# Reading the interface of a minibinder against a HEPN domain protein

Our target is a HEPN AbiU2-like domain-containing protein from Alphaproteobacteria, possibly just one domain of it: MARIRMLGDEELLSAHQRVGMIINAGSRLEEAVAYLQWQLTAFSWDKDNPQATASDRQLALRTERANWDKYAHLNDRLRLTTKAFDAQHVANVVSTDRKLKTLRSQWNTLSERARKLGEKRNLIGHTFLTWSSGKVFREIGRPWSERVEVSEKDDNDQISEIGALTTEIALYTTELGTLLPFSDDDQIITTV

Our starting design is a 64-residue minibinder: MSKAEKKKVLKSLLGDFLLPFFRRRKKKGFNAALQETLKEIDEEQDPETAKELKKMLKKMTKRR

The predicted pose of the binder on its target:
């Protein structure tokens, strides 16, 4: 019995580590989406405030990001990002620019992938791990749920998929930023 | 390694620097964010890889 418990401890520890990695990967995905939303919001603010100084823009944009924390769920962040994409000023430039139309369309695909991966991550965040009959199981502390055997391969694939999407969204946000016609000041803000 | 495979690896590596870049951009503005991120790349990567990553970052952040 002690030898079986010791072996299970290693497998259970490894499974706990992978849960932590999945949660962290999900948080990084959320952060990538947050910067995309911030960029879109910044563009709309820029068009609404054409005479603002660079310092005014930076303060307002930092204040808006601080308000973001009211929405804890990734799905809300994705919906608000789409809303920011479809806001009047952004939609106007998208409607007249082929590259921006392509990027707007690509957001539908990226957003759906993020929603699905975020839902999988959220489920894991509500579970606990148990050792039973030589195997590790994932369980939800709800009376109607069933346990699921943990797969190291599936966990590693999930970590990789979230990480890849995070990178894609970061690269996408970078490209979008070069195409949105910001006023000069956002791209040339001094460090003082 | 093929040119396409090398570019894919470099993009993946660059991804590790983009979230700090956006954090800096929001906090300090674009120019400070770019310079600090270029410095971080130099500190964390070998000179050959750093040269390629910095070239990519400068190119991909150029406005049209």
């Amino acid at each position: 019995m002690a030898r079986i418990r010791m072996l299970g401890d290693e497998e259970l520890l490894s499974a706990h580590q992978r849960v932590g990695m999945i949660i962290n990967a999900g948080s990084r995905l959320e952060e990538a989406v947050a910067y995309l939303q911030w960029q879109l919001t910044a563009f709309s603010w820029d068009k609404d405030n054409p005479q603002a100084t660079a310092s005014d823009r930076q303060l307002a944009l930092r204040t808006e990001r601080a308000n973001w924390d009211k929405y804890a769920h990734l799905n809300d962040r994705l919906r608000l990002t789409t809303k920011a994409f479809d806001a009047q000023h952004v939609a106007n430039v998208v409607s007249t620019d082929r590259k921006l139309k392509t990027l707007r369309s690509q957001w539908n695909t990226l957003s759906e992938r993020a929603r699905k991966l975020g839902e999988k991550r959220n489920l894991i965040g509500h579970t606990f791990l148990t050792w039973s009959s030589g195997k590790v199981f994932r369980e939800i502390g709800r009376p109607w749920s069933e346990r699921v055997e943990v797969s190291e391969k599936d966990d590693n694939d999930q970590i990789s998929e979230i990480g890849a999407l995070t990178t894609e969204i970061a690269l996408y946000t970078t490209e979008l930023g070069t195409l949105l016609p910001f006023s000069d000041d956002d791209q040339i803000i001094t460090t003082v | 390694m093929s040119k396409a495979e090398k570019k894919k690896v470099l993009k993946s590596l660059l991804g590790d620097f983009l979230l700090p870049f956006f954090r800096r951009r929001k906090k300090k503005g674009f120019n400070a964010a770019l310079q600090e991120t270029l410095k971080e790349i130099d500190e964390e990567q070998d000179p050959e890889t750093a040269k390629e990553l910095k070239k990519m970052l400068k190119k991909m952040t150029k406005r049209r």

The site is mostly helical. One target stretch presents Ala32, Tyr35, Trp38 and Gln39, and another presents Ala170, Leu171, Thr173 and Thr174. The binder's first helix lies against both, while its third helix adds Met60, and its tail reaches the target's Asp97, Leu179 and Phe182.

Every structure and every effect on binding here is computed, not measured. We make each variant from the running best and compare it with that design.

## The center of the site, between Tyr35 and Thr174

We begin with Phe22Ile + Leu38Tyr + Met60Arg, and predicted affinity falls sharply. In the starting binder, Phe22 lies against the target's Tyr35, Ala170, Thr173 and Thr174, and Met60 covers target Leu171 and Thr174. Leu38, in the binder's second helix, has no lasting contact.

The variant cannot be placed reliably, so we have no new contacts to inspect. A charge beside the nonpolar Leu171 may be costly, but we cannot separate the three mutations.

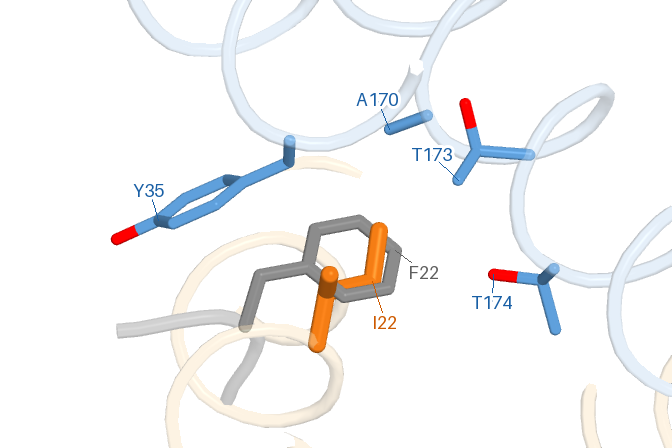
Phe22Ile beside target Tyr35, Ala170, Thr173 and Thr174, with the old side chain gray, the new one orange and target residues blue. Only one of the repeated predictions is pictured each time, with dashes for its possible hydrogen bonds; the text counts only contacts that most of the models share.

With Lys11Arg + Phe22Gln + Met60Leu, predicted affinity rises. On the binder's first helix, Arg11 keeps lysine's contact with target Leu171 and adds a salt bridge to Glu168. Gln22 gives up some of the ring's packing but stays against target Tyr35 and hydrogen-bonds to Thr174, a sensible fit for an amide among threonines. Leu60 retains methionine's partners and also reaches target Glu175.

Elsewhere, binder Arg25 gains packing with target Phe182 and a salt bridge to Asp184, while binder Arg64 loses its hydrogen bond to the Leu179 backbone. The three mutations share the credit, and all go into the new running best.

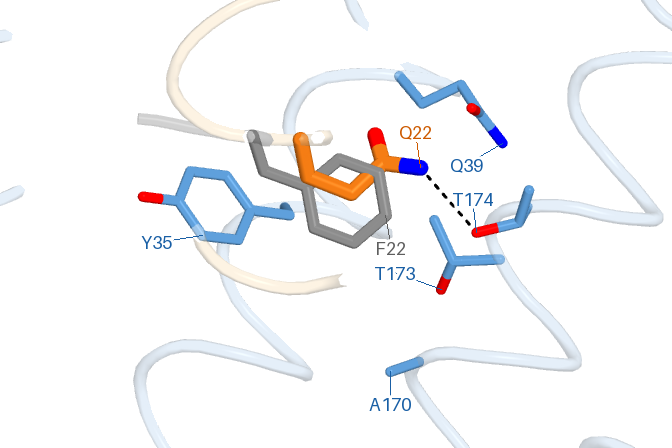
Phe22Gln among target Tyr35, Gln39, Ala170, Thr173 and Thr174.

## The binder's tail and the target's loops

Now we change the last residue, Arg64Ile, and predicted affinity is much lower. Arginine both rests on target Leu179 and forms a salt bridge with Asp97. Isoleucine keeps only the packing, and binder Arg25 also loses target Phe182 and Asp184. A nonpolar contact alone seems insufficient at this position.

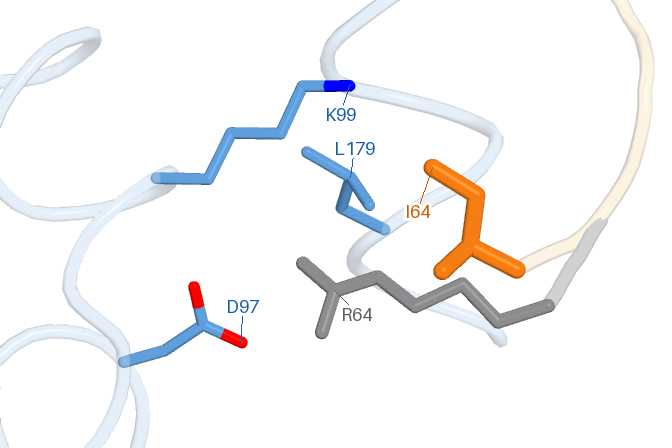
Arg64Ile with target Asp97, Lys99 and Leu179.

Next door, Arg63Asn is computed to be unfavorable. In the running best, Arg63 only grazes target Thr178, Phe182 and Asp184, and asparagine is similarly loose against Thr178 and Leu179. The clearer change is at binder Arg64, which leaves target Asp97 and Leu179 to pair with Asp184. So the cost may be indirect, and extra packing along the first helix does not appear to repay it.

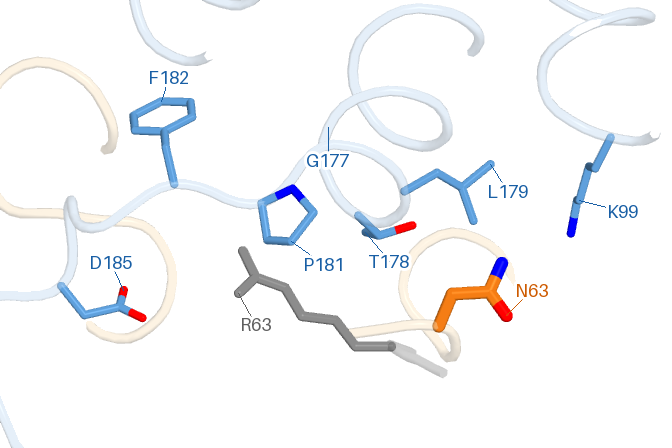
Arg63Asn near target Thr178, Leu179, Phe182 and Asp185.

What about Arg63Tyr? Predicted affinity decreases. The ring makes firmer contact than arginine did, settling on target Thr178 and Leu179. But binder Arg64 again loses Asp97 and Leu179, this time moving onto target Thr178. A residue can apparently improve its own packing at its neighbor's expense.

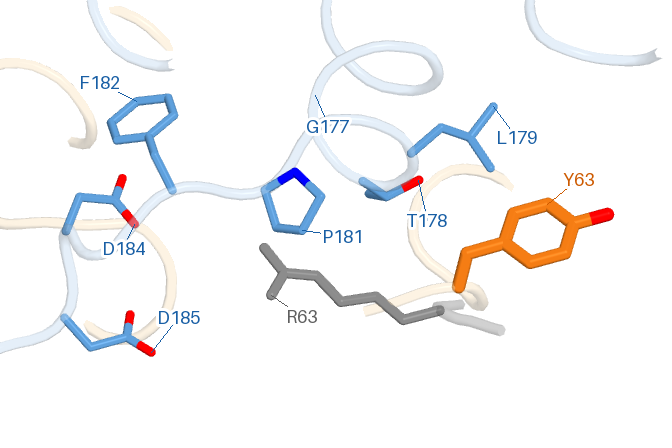
Arg63Tyr alongside target Thr178, Leu179, Phe182 and Asp184.

On the first helix, Arg25Gln makes predicted affinity fall steeply. Arg25 spans separate parts of the target, hydrogen-bonding to Gln39, lying against Phe182 and pairing with Asp184. Glutamine, shorter and uncharged, holds no persistent contact at all. Reach and charge probably both matter.

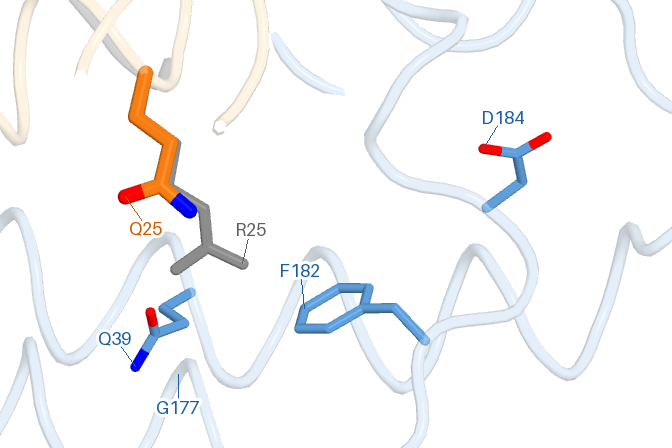
Arg25Gln with target Gln39, Gly177, Phe182 and Asp184.

Back in the tail, predicted affinity is lower with Lys62Gly. Lysine and glycine each merely brush target Thr178, yet binder Arg64 once more lets go of Asp97 and Leu179. Glycine frees the backbone, which may make it harder to keep the tail's end in place.

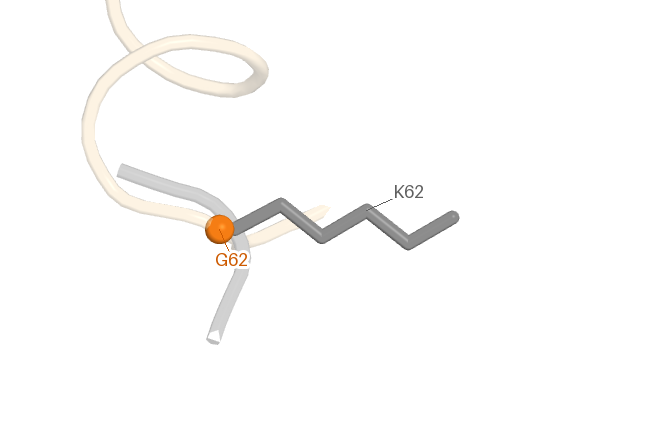
Lys62Gly, with no target residue near enough to be drawn.

The combination Lys26Ile + Lys62Arg + Arg64Phe is computed to be strongly unfavorable. Beforehand, binder Lys26 leans on target Trp38, Lys62 skims target Thr178, and Arg64 holds target Asp97 and Leu179. Afterward, no dependable binding arrangement emerges. Phenylalanine cannot form a salt bridge, which echoes Arg64Ile, though the other mutations may contribute.

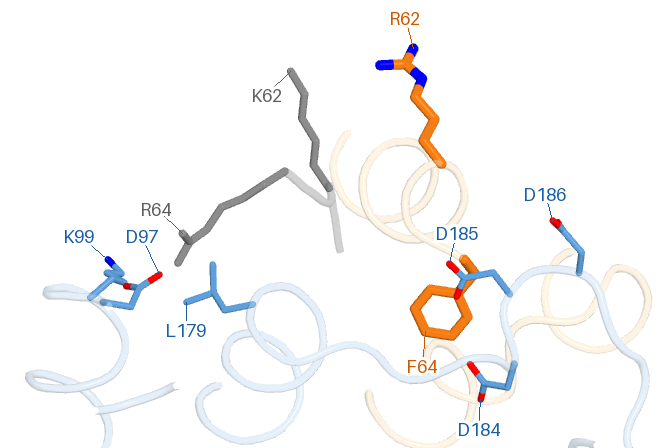
Arg64Phe and Lys62Arg, with the variant laid onto the earlier design's pose, near target Asp97, Lys99, Leu179 and Asp184 to Asp186.

## Around Thr167 and Leu171, and along to Thr178

Arg11Lys + Ser12Lys + Arg23Lys leaves predicted affinity essentially unchanged. Binder Lys11 lacks arginine's salt bridge to target Glu168 and only lightly meets Thr167 and Leu171. Position 12 remains at the fringe of target Thr167, and position 23 stays on Tyr35. Binder Arg25 also loses its salt bridge to Asp184. The contacts do not explain why these losses carry no net cost. We keep the running best.

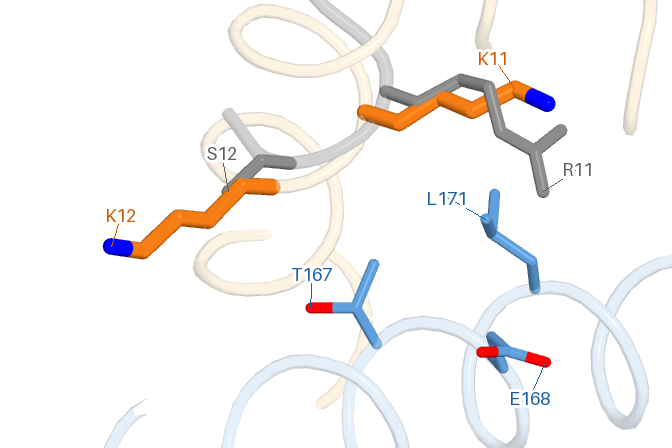
Arg11Lys and Ser12Lys opposite target Thr167, Glu168 and Leu171.

With Leu18Phe, predicted affinity decreases greatly. Binder Leu18 nestles against target Ala170 and Leu171, and the phenylalanine variant has no trustworthy modelled placement. Both side chains are hydrophobic, so the likely problem is shape: a large, flat ring may not fit where leucine does.

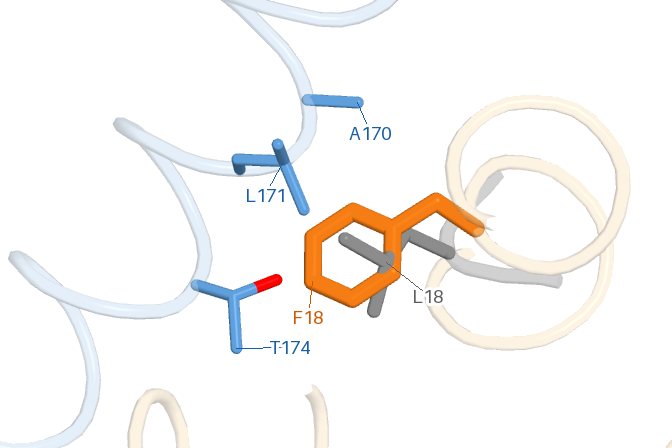
Leu18Phe beside target Ala170, Leu171 and Thr174.

Next comes Gly15Leu + Phe21Met + Lys26Gln, for which predicted affinity is far lower. Binder Leu15 presses on target Thr166 and Thr167, where glycine hardly made contact. Met21 loses phenylalanine's packing against target Thr174. Gln26 keeps target Trp38, adds Tyr35 and hydrogen-bonds to Arg65.

Meanwhile, binder Leu19 and Arg23 both leave Tyr35, with Arg23 pairing with target Glu31 but approaching the positive Arg65, and binder Arg25 loses Asp184. Bulk at position 15 might shift the helix, although this variant does not isolate it.

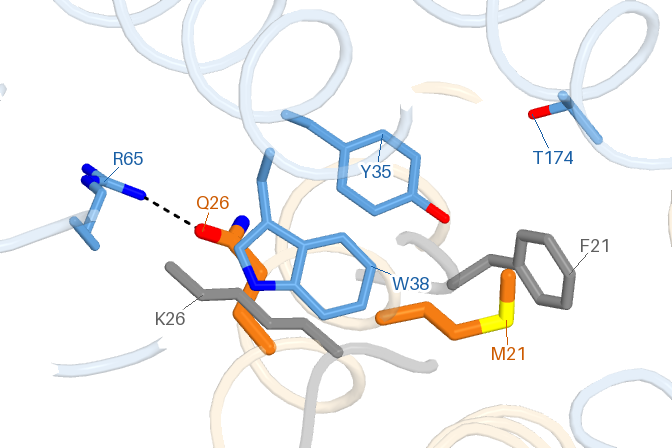
Lys26Gln and Phe21Met with target Tyr35, Trp38, Arg65 and Thr174.

For Gly15Lys + Lys62Thr + Arg63Val, predicted affinity falls a long way. Binder Lys15, like leucine, reaches target Thr166 and Thr167. Position 62 stays marginal at target Thr178, while Val63 sits on it more firmly than arginine did. The binder's second helix gains contacts with target Asp185 and Asp186, and Leu60 trades packing with target Glu175 for a backbone hydrogen bond to Thr178. Binder Arg25, however, loses Phe182 and Asp184.

Both variants that replace Gly15 fare badly, suggesting that there is little room there, but each carries other mutations.

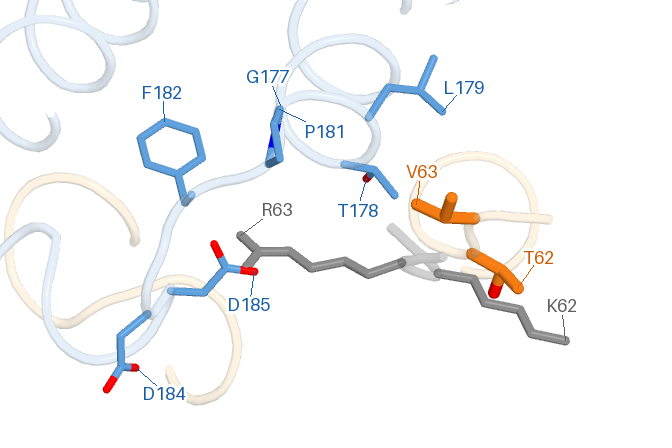
Arg63Val and Lys62Thr near target Thr178, Leu179, Phe182 and Asp184.

## The face formed by Tyr35, Trp38 and Gln39

Now take Arg23Lys alone: predicted affinity increases. Both side chains are positive and both lie against target Tyr35, so these contacts do not explain the gain. We saw this mutation earlier with Arg11Lys + Ser12Lys, and can now infer that those companions offset its benefit. Lys23 joins the running best.

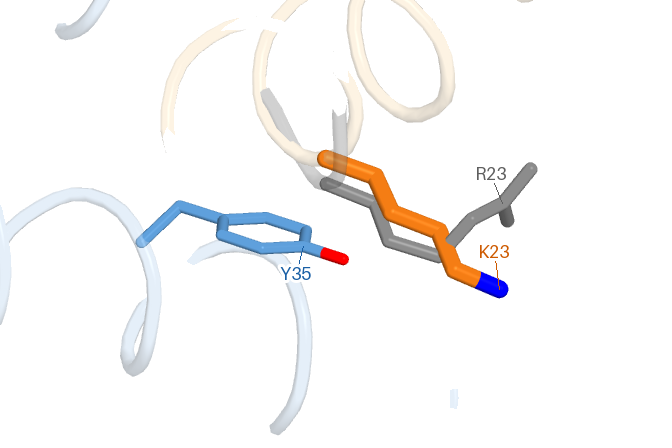
Arg23Lys next to target Tyr35.

From there, Lys26Pro is computed to be unfavorable. Binder Lys26 lies across target Tyr35 and Trp38, with its charge close to the positive Arg65. Proline removes that possible repulsion but retains only the Trp38 contact. It also lacks the backbone amide hydrogen that a helix uses, so lost packing and helix strain are both plausible causes.

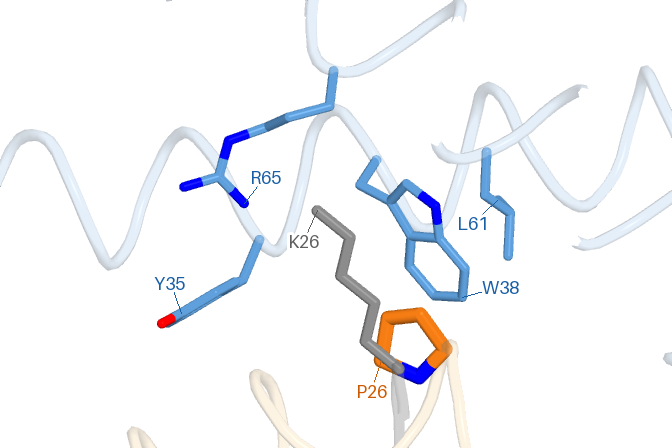
Lys26Pro with target Tyr35, Trp38, Leu61 and Arg65.

With Arg25Met, predicted affinity is much lower. In this running best, Arg25 contacts target Trp38 and Phe182 and hydrogen-bonds to Gln39 and the Gly177 backbone. Methionine meets only target Tyr35, which binder Leu19 and Lys23 now leave. Binder Gln22 also switches its hydrogen bond from target Thr174 to the Ala170 backbone. Together with Arg25Gln, this suggests that neither a shorter polar chain nor a long nonpolar one can stand in for arginine.

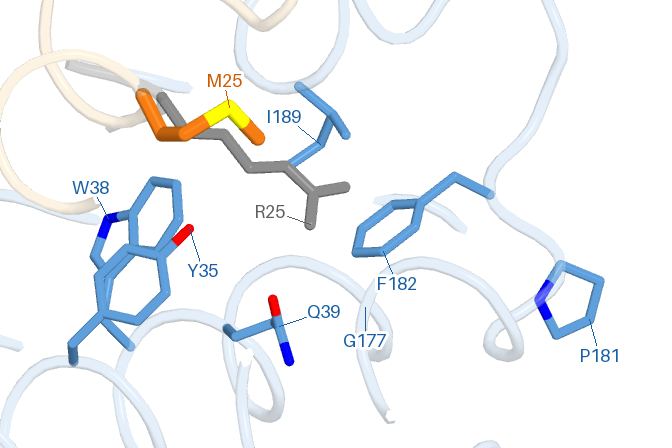
Arg25Met among target Tyr35, Trp38, Gln39, Gly177 and Phe182.

## The interface as a whole

The best design overall carries Lys11Arg + Phe22Gln + Arg23Lys + Met60Leu: MSKAEKKKVLRSLLGDFLLPFQKRRKKKGFNAALQETLKEIDEEQDPETAKELKKMLKKLTKRR

Its predicted affinity is higher than that of the starting design, and its interface is modelled with confidence.

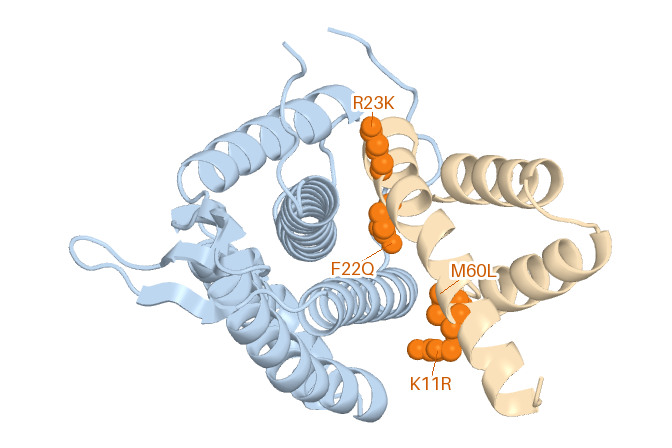
The whole final complex, with the target pale blue, the binder pale orange and side chains that differ from the start as orange spheres.

So what does this target want? The predictions favor a helix with leucines at binder positions 14, 18 and 19, covering target Leu171, Ala170, Ala32 and Tyr35. Phe21 and the third helix's Leu60 add packing around target Thr174. The favored polar partners are Arg11 for target Glu168 and Gln22 for Thr174, although these arrive together with Leu60 and their separate worth is unknown. Lysines at binder positions 23 and 26 lay their long chains on the target's aromatic face.

Single mutations argue most clearly for keeping binder Leu18, Arg25 and Arg64. Arg25 links target Gln39 to the region around Phe182, and Arg64 ties the tail to target Asp97 and Leu179. Binder Lys62 and Arg63 appear to support that tail, with Arg63 pairing with target Asp185 in the final design.

The predictions disfavor uncharged replacements for the arginines at 25, 63 and 64, an aromatic ring at 18, proline at 26, glycine at 62 and, less certainly, bulk at 15. They favor adding contacts only where the central packing and the arginines at 25 and 64 stay engaged.